Scientist: The target is a HEAT repeat domain-containing protein from Candidatus Micrarchaeota, possibly just one domain of it.

Target sequence: MASPSNPILERLMLNAIKDPGELAEFAASHENPEVCKEALDKLMKMDLLEERKAALICSVVKKTSHEPVARHALGYCAVSTLPDNVKARMLRKALDEIKFESVRKEMEAWLKEHGY

Starting nanobody, numbered sequentially: QVQLQESGGGLVQAGGSLRLSCAASERLSDSYSVGWFRQAPGREREFLAQIVFKYDVAYYAESVKDRTTISRDNAKNTVYLEMNNLNADDTGIYFCAAIKGRPSTDPADYDYWGQGTQVTVSS

Structure prediction before any mutation:
């Protein structure tokens, strides 16, 4: 039995999305978590204000039903070049919305490690 | 001791693509990041891209992000760099490097380096 997903079709669907908000919604709601992570990767490559990217990341974290997608989204915040105090503020805000205890604990550890 | 080996370099036509591999001699833990750098003759090493293993996320230099992809195959202990729409300014020696701990785009912070692979872009 062939896989239920068609990688070529999923890539075409993803490539057709040009709007950052629509891309974030796709990342938050698509059934395949690997495709969701690819949508996040595309979003993070776009030329957007960092606060816009942060808001879209938080919306994905809030909505996603996939732990790997939440981890991926918050990983982008943790590794960004933003000042650590800005990252800490973003992560604390997202912590209230995280559905996944393992991801919450990882982000809490990041905050403690960096003095927040 | 970690050893890194690049492959996939060579002569490429302008407008073409490259796909480089960075094979690690042993499995790298999730505390590592792997970056790609390049060096044109007479110039300093330039950061291109890195993949941060802990979060499975990539970071790209602004100048190349639109045409560059970094990825990892954990089963093969290999990191890949793909770059499209090459031009003469992309000619140089391409290096992969590994850093343990906090990620960095500064070549001086990287602990382990490959020997480099030459990429030459002809018109």

Colleague: All the structures and binding outcomes here are computed, not measured.

Scientist: The first variant is Tyr55Val+Val57Gln+Arg102Lys. Binder Tyr55 rests on target Gly75 and Ala78, Val57 on target His72, Gly75, Tyr76 and Val79, and Arg102 pairs with target Asp84. Are these mutations predicted to make the binder less effective?

Colleague: Yes, far less effective, by prediction. No reliable complex emerges. Losing a ring and putting a polar amide on a largely nonpolar patch could both hurt, but their effects can't be separated.

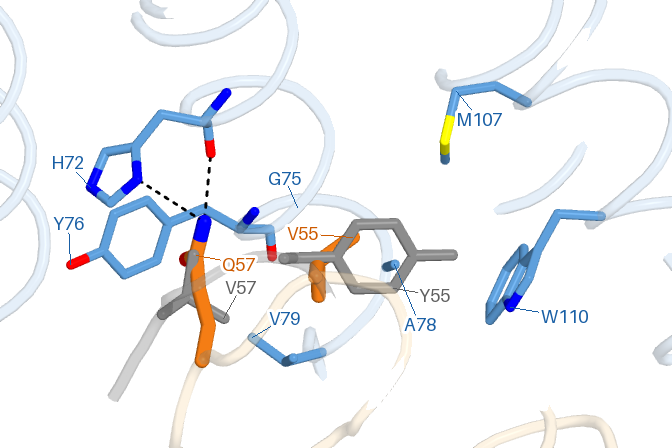
Val57Gln and Tyr55Val near target Gly75, Tyr76 and Val79, with old side chains gray, new ones orange and target residues blue. Dashes in these pictures mark polar contacts in a single prediction; the discussion ignores those that don't recur across predictions.

Scientist: Binder Ala58 grazes target Tyr76, and Pro103 has no steady contact. What is the expected outcome of Ala58Val+Pro103Arg?

Colleague: Probably improved binding, so this becomes the baseline. Val58 packs against target Asp41 and makes a backbone hydrogen bond to Tyr76, while Arg103 meets target Thr81. Binder Tyr55 gains target Arg71, His72 and Met107, though some neighboring contacts lapse. Either mutation may help seat CDR2, the second binding loop.

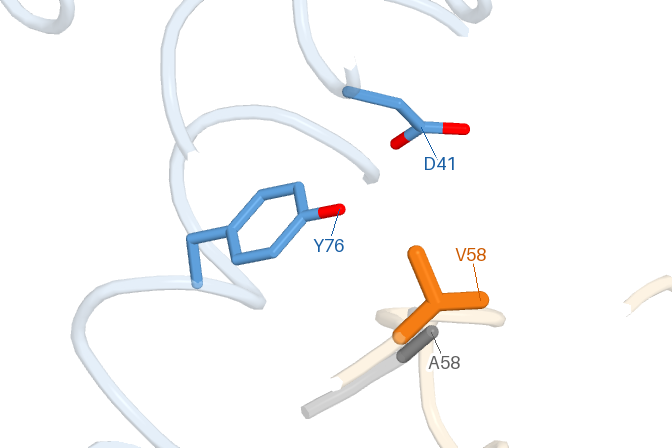
Ala58Val with target Asp41 and Tyr76.

Scientist: Binder Lys54 only brushes target Val79. Give me the expected outcome of Lys54Thr relative to the baseline.

Colleague: Likely severely impaired, with no dependable binding arrangement. That faint contact doesn't explain it. Lysine's charge or reach may matter, or branched threonine may distort the loop.

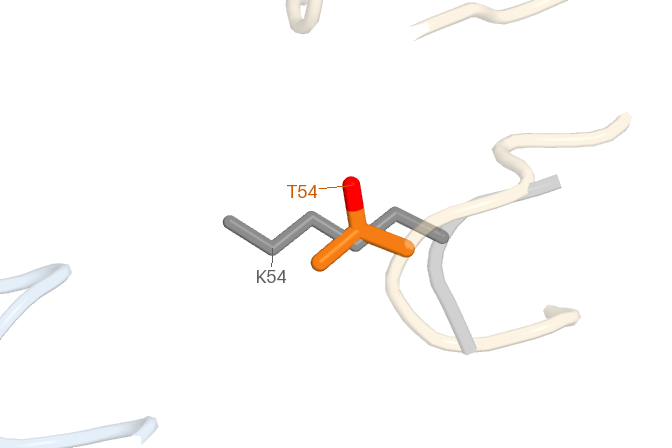
Lys54Thr, with no target residue near enough to draw.

Scientist: Binder Val57 lies against target Gly75, Tyr76 and Val79. Is Val57Met predicted to bind more weakly or more strongly?

Colleague: Much more weakly, most likely, and the binder can't be placed with confidence. Methionine is also hydrophobic, so shape may be the issue: a compact, branched side chain probably suits this helix surface better than a long, flexible one.

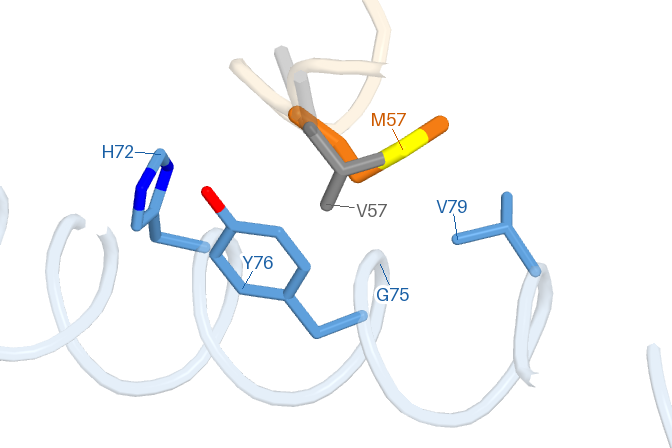
Val57Met with target His72, Gly75, Tyr76 and Val79.

Scientist: Binder Tyr55 contacts target Arg71, Gly75, Val79 and Met107, with a backbone hydrogen bond to His72. Is Tyr55Trp expected to make the binder less effective?

Colleague: No, it's predicted to be more effective, and we keep it. Trp55 retains those partners except Val79 and adds target Glu106 and Trp110. Glycine has no side chain, so target Gly75 plausibly leaves room for the broader ring to bridge helices. Binder Val52 and Val57 lose target Val79, but Lys54 now lies on target Trp110 and forms a salt bridge with Glu106, despite the like charge of Arg71 nearby.

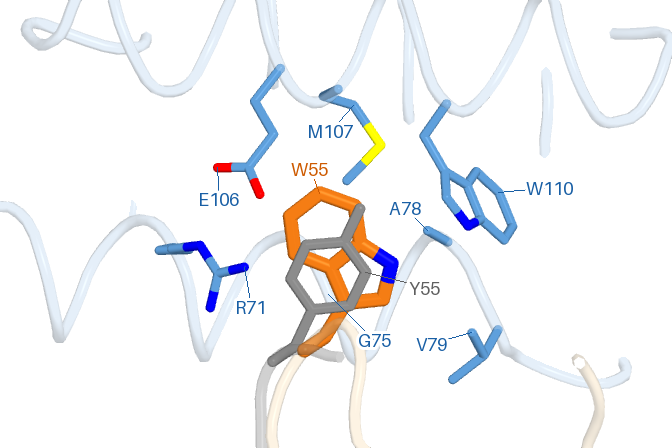
Tyr55Trp with target Arg71, Gly75, Glu106, Met107 and Trp110.

Scientist: Binder Tyr59 sits on target Tyr76 and Val79, while Val34 and Thr105 make no lasting contact. What do you expect from Val34Ile+Tyr59Phe+Thr105Ser?

Colleague: Probably improved binding, and all three carry forward. Phe59 has the same partners, and Ile34 and Ser105 stay off the target, so contacts don't explain the gain. Dropping the hydroxyl might suit that nonpolar spot.

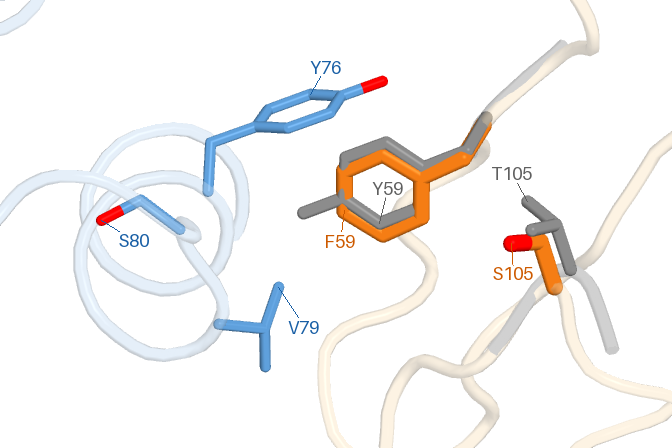
Tyr59Phe and Thr105Ser, with target Tyr76, Val79 and Ser80.

Scientist: Binder Asp56 makes a backbone hydrogen bond to target His72, Val57 touches target Gly75 and Tyr76, and Arg103 skims target Val79, Ser80 and Thr81. How should Asp56Glu+Val57Ile+Arg103Lys compare with the baseline?

Colleague: Binding is likely impaired. Yet Glu56 keeps the bond and adds a salt bridge to target Lys37, Ile57 adds target Val79, and Lys103 still skims the surface. The contacts offer no clear cause, and gaining some evidently doesn't guarantee a better prediction.

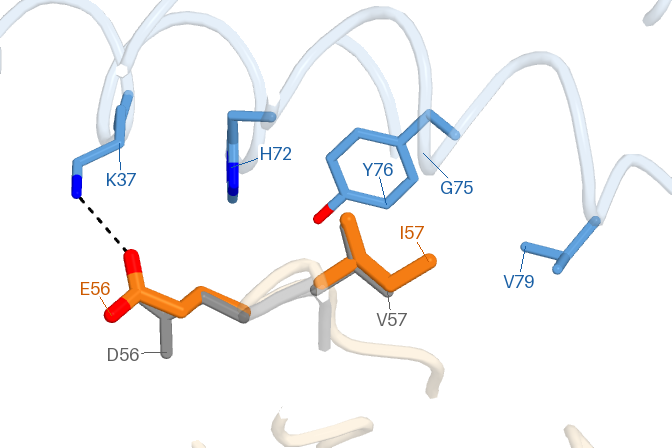
Val57Ile and Asp56Glu with target Lys37, His72, Tyr76 and Val79.

Scientist: Take Trp55Val+Asp56His+Arg103Trp. Binder Trp55 spans target Arg71 to Trp110, Asp56 bonds to target His72, and Arg103 lightly meets the target around Val79. Is the predicted binding weaker or stronger?

Colleague: Far weaker, most likely, with no trustworthy complex. Valine can't cover the surface that tryptophan does, which is a plausible cause, though the other mutations may contribute.

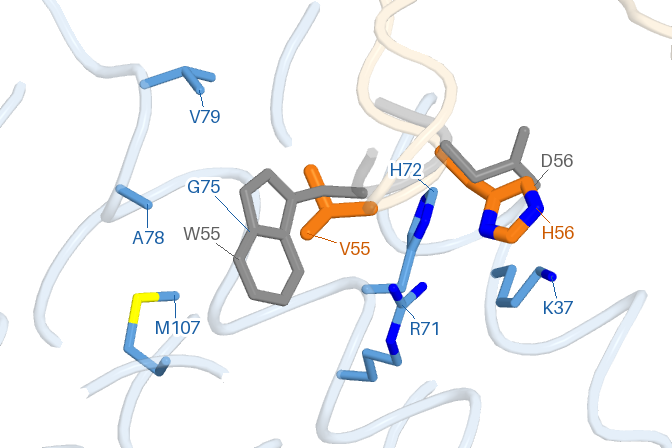
Trp55Val and Asp56His, laid onto the earlier design's pose, with target Lys37, Arg71, His72 and Met107.

Scientist: Binder Leu28 has no steady contact, Trp55 reaches target Glu106 and Trp110, and Phe59 covers target Tyr76 and Val79. Is Leu28Ile+Trp55Tyr+Phe59Tyr expected to make the binder less effective?

Colleague: Yes, less effective in the prediction. Ile28 stays clear and Tyr59 keeps the same partners. Tyr55 trades target Glu106 and Trp110 for Ala78 and Val79, and binder Lys54 loses its salt bridge and its backbone bond to target Arg71. That suggests tryptophan also helps position its neighbor.

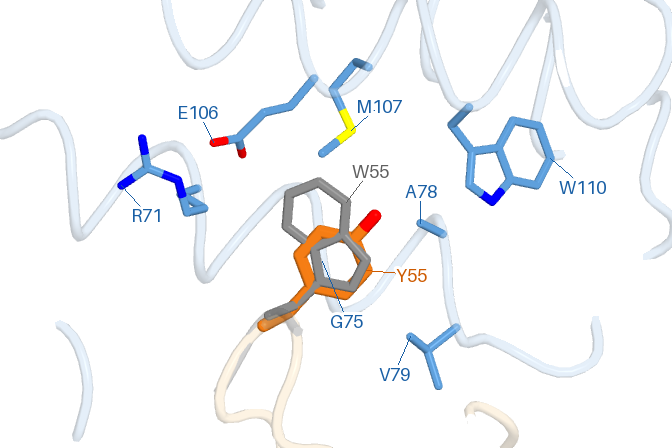
Trp55Tyr with target Arg71, Ala78, Val79, Glu106 and Trp110.

Scientist: Binder Phe59 still covers target Tyr76 and Val79, and Gly101 has no regular partner. What's the expected outcome of Phe59Tyr+Gly101Arg?

Colleague: Probably diminished binding. Tyr59 touches the same residues, and Arg101 only grazes target Glu113. The restored hydroxyl or the loss of glycine's flexibility could be responsible, but the contacts don't say.

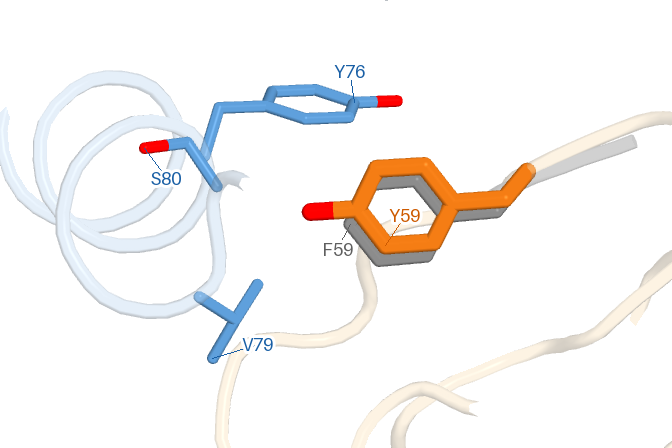
Phe59Tyr with target Tyr76, Val79 and Ser80.

Scientist: Binder Val57 and Phe59 flank target Tyr76, and Arg103 brushes the target near Thr81. Where should Val57Tyr+Phe59Pro+Arg103Asn stand against the baseline?

Colleague: Binding is likely greatly impaired, and no convincing placement appears. Tyrosine may be too bulky at 57, and proline removes a backbone hydrogen bond donor and may bend the strand. Neither is tested alone.

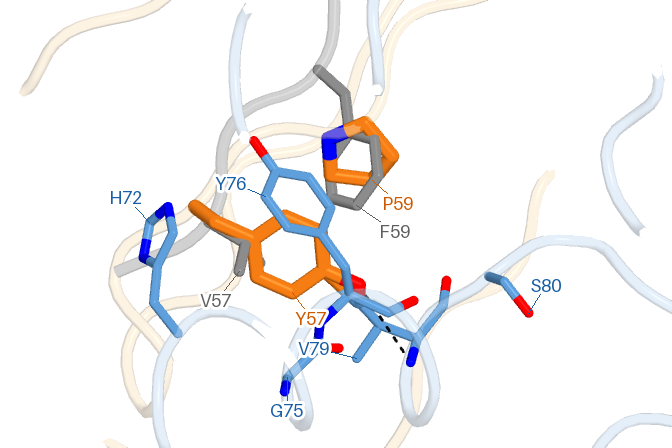
Val57Tyr and Phe59Pro with target Gly75, Tyr76 and Val79.

Scientist: Binder Trp55 reaches target Glu106 and Trp110, Val58 holds target Asp41 and Tyr76, and Phe59 meets target Tyr76 and Val79. Is Trp55Tyr+Val58Ala+Phe59Tyr expected to bind more weakly or more strongly?

Colleague: Much more weakly, most likely. Tyr55 misses target Arg71, Glu106 and Trp110, and binder Lys54 loses its salt bridge. Ala58 merely grazes target Tyr76, and Tyr59 has no steady contact. The drop exceeds that of the earlier variant with both tyrosines, hinting that 58 needs more bulk than alanine offers.

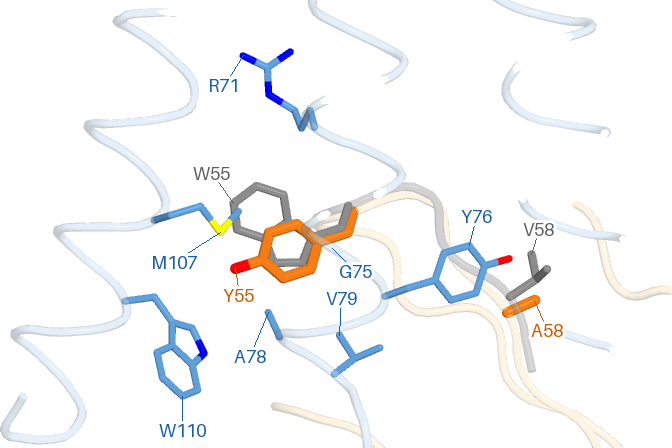
Trp55Tyr and Val58Ala with target Arg71, Tyr76, Met107 and Trp110.

Scientist: Binder Val52 is now off the target, Val58 contacts target Asp41 and Tyr76, and Phe59 target Tyr76 and Val79. Does Val52Leu+Val58Leu+Phe59Leu make the binder less effective in the prediction?

Colleague: No, it's predicted to be more effective and becomes the baseline. Leu58 keeps the packing and the backbone bond, while Leu52 and Leu59 just brush target Val79. So 59 apparently needs no ring. The leucines may fit more comfortably, but the contacts don't single one out.

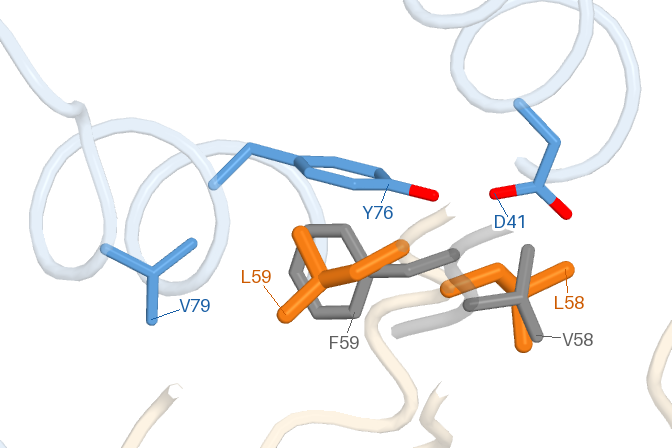
Val58Leu and Phe59Leu with target Asp41, Tyr76 and Val79.

Scientist: Binder Lys54 pairs with target Glu106 and lies on Trp110. Leu59 brushes target Val79, and Arg103 hydrogen bonds to that residue's backbone. What do you expect from Lys54Glu+Leu59Pro+Arg103Tyr?

Colleague: Probably sharply diminished binding. Glu54 faces target Glu106 with a like charge, so repulsion plausibly replaces attraction. Pro59 and Tyr103 contact target Val79, but the hydrogen bond goes. Binder Trp55 also loses its bond to target His72, and Leu58 its contact with target Asp41.

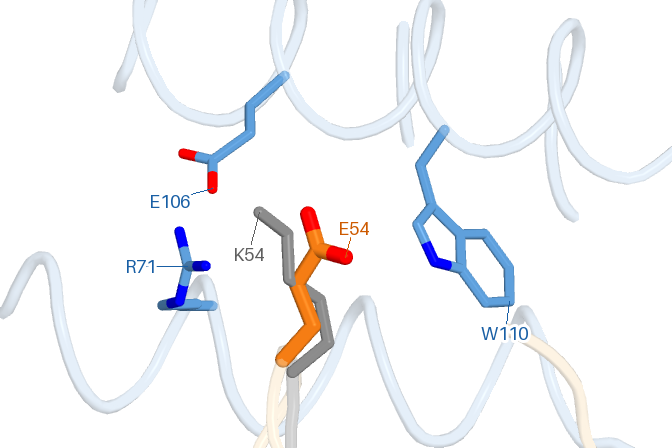
Lys54Glu with target Arg71, Glu106 and Trp110.

Scientist: Binder Trp55 spans target Arg71 to Trp110, Leu58 holds target Asp41 and Tyr76, and Gly101 skims target Trp110 and His114. How should Trp55Ile+Leu58Phe+Gly101Ile compare with the baseline?

Colleague: Binding is likely heavily impaired. Phe58 adds target His72 and Ile101 engages target His114, but Ile55 loses target Arg71, His72 and Glu106, and binder Lys54's salt bridge disappears. Losing the broad ring probably outweighs the additions.

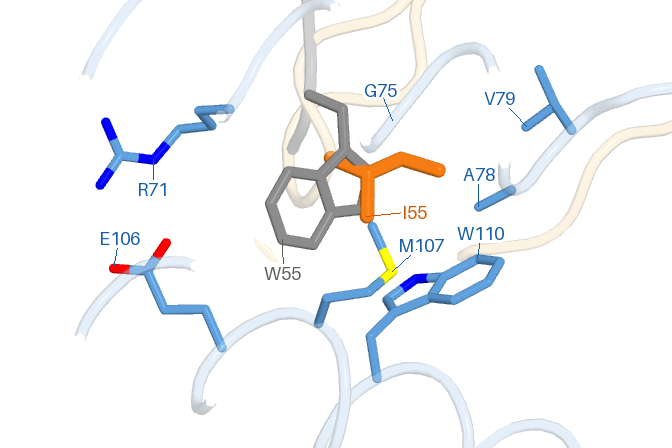
Trp55Ile with target Arg71, Gly75, Glu106, Met107 and Trp110.

Scientist: Binder Leu52 grazes target Val79, Leu58 contacts target Asp41 and Tyr76, and Gly101 skims target His114. Is Leu52Phe+Leu58Tyr+Gly101Asn predicted to be weaker or stronger?

Colleague: Weaker, most likely. Phe52 settles on target Val79, Tyr58 keeps the same partners, and Asn101 bonds to target His114. But binder Lys54 loses target Glu106 and its bond to Arg71, even with Trp55 present. The added bulk may shift the binder.

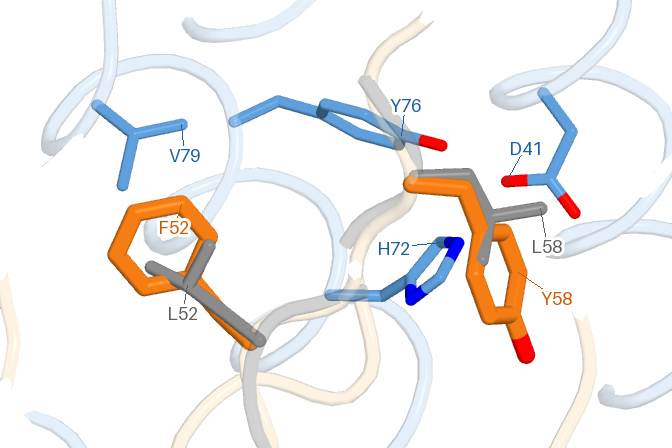
Leu58Tyr and Leu52Phe with target Asp41, Tyr76 and Val79.

Scientist: In this baseline, binder Asp56 has a salt bridge to target Lys37 and a backbone bond to His72, while Gly101 skims target Trp110 and His114. Is Asp56Leu+Gly101Val predicted to make the binder less effective?

Colleague: Yes, it's expected to be less effective. Leu56 keeps the backbone bond but can't pair with a charge. Val101 leans on target His114, and binder Lys54 loses its bond to target Arg71. The lost polar interactions may account for it.

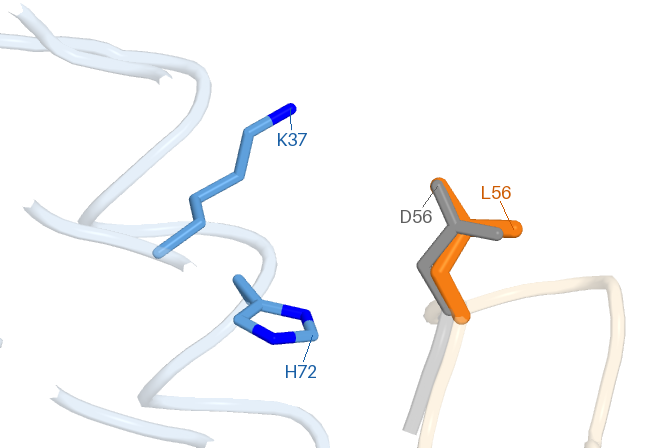
Asp56Leu with target Lys37 and His72.

Scientist: Binder Val57 touches target Gly75, Tyr76 and Val79, Leu58 target Asp41 and Tyr76, and Arg103 bonds to target Val79. What's the expected outcome of Val57Ile+Leu58Phe+Arg103Val?

Colleague: Probably unchanged binding, so the baseline stays. Ile57 adds target His72, Phe58 keeps the same partners, and Val103 swaps the bond to target Val79 for a backbone bond to Tyr116. Binder Trp55 loses its bond to target His72. Gains and losses may cancel.

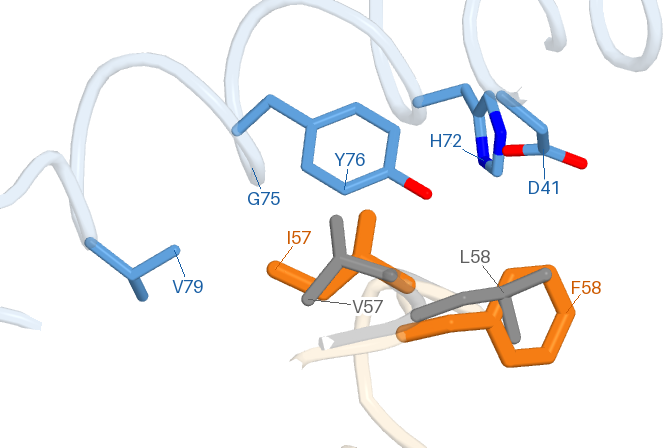
Val57Ile and Leu58Phe with target Asp41, His72, Tyr76 and Val79.

Scientist: Which design is best overall?

Colleague: The one carrying Val34Ile+Val52Leu+Tyr55Trp+Ala58Leu+Tyr59Leu+Pro103Arg+Thr105Ser. It's predicted to bind far better than the start, with a confidently modelled interface.

Final sequence: QVQLQESGGGLVQAGGSLRLSCAASERLSDSYSIGWFRQAPGREREFLAQILFKWDVLLYAESVKDRTTISRDNAKNTVYLEMNNLNADDTGIYFCAAIKGRRSSDPADYDYWGQGTQVTVSS

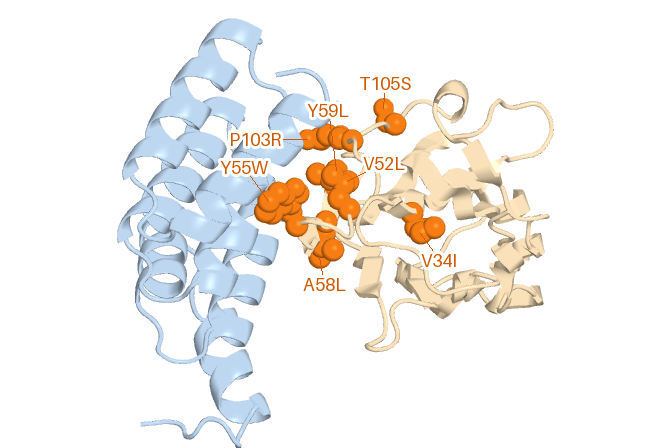
The whole final complex, with the target pale blue, the binder pale orange and side chains that differ from the start as orange spheres.

Scientist: What does this target want from a binder?

Colleague: The predictions favor an interface carried by binder positions 54 to 58. The clearest preferences, backed by single mutations, are lysine at 54, by target Glu106; tryptophan at 55, stretching over target Gly75 toward Met107 and Trp110; and a compact, branched residue such as valine at 57. Combined mutations suggest aspartate at 56, facing target Lys37, and a hydrophobic residue larger than alanine at 58, by target Asp41 and Tyr76.

Around that core, binder Arg103 meets target Val79 but seems replaceable. Binder framework residues Tyr60, Lys65 and Thr68 hold target Lys45, and Lys65 pairs with target Asp47, though none of these is varied.

The predictions argue against shrinking 55, putting threonine or an acid at 54, and placing long or bulky side chains at 57. Proline at 59 and replacements for Gly101 appear only in poorer variants, always alongside other mutations. Above all, the predictions disfavor trading the contacts of binder Lys54 and Trp55 for new ones at the edge.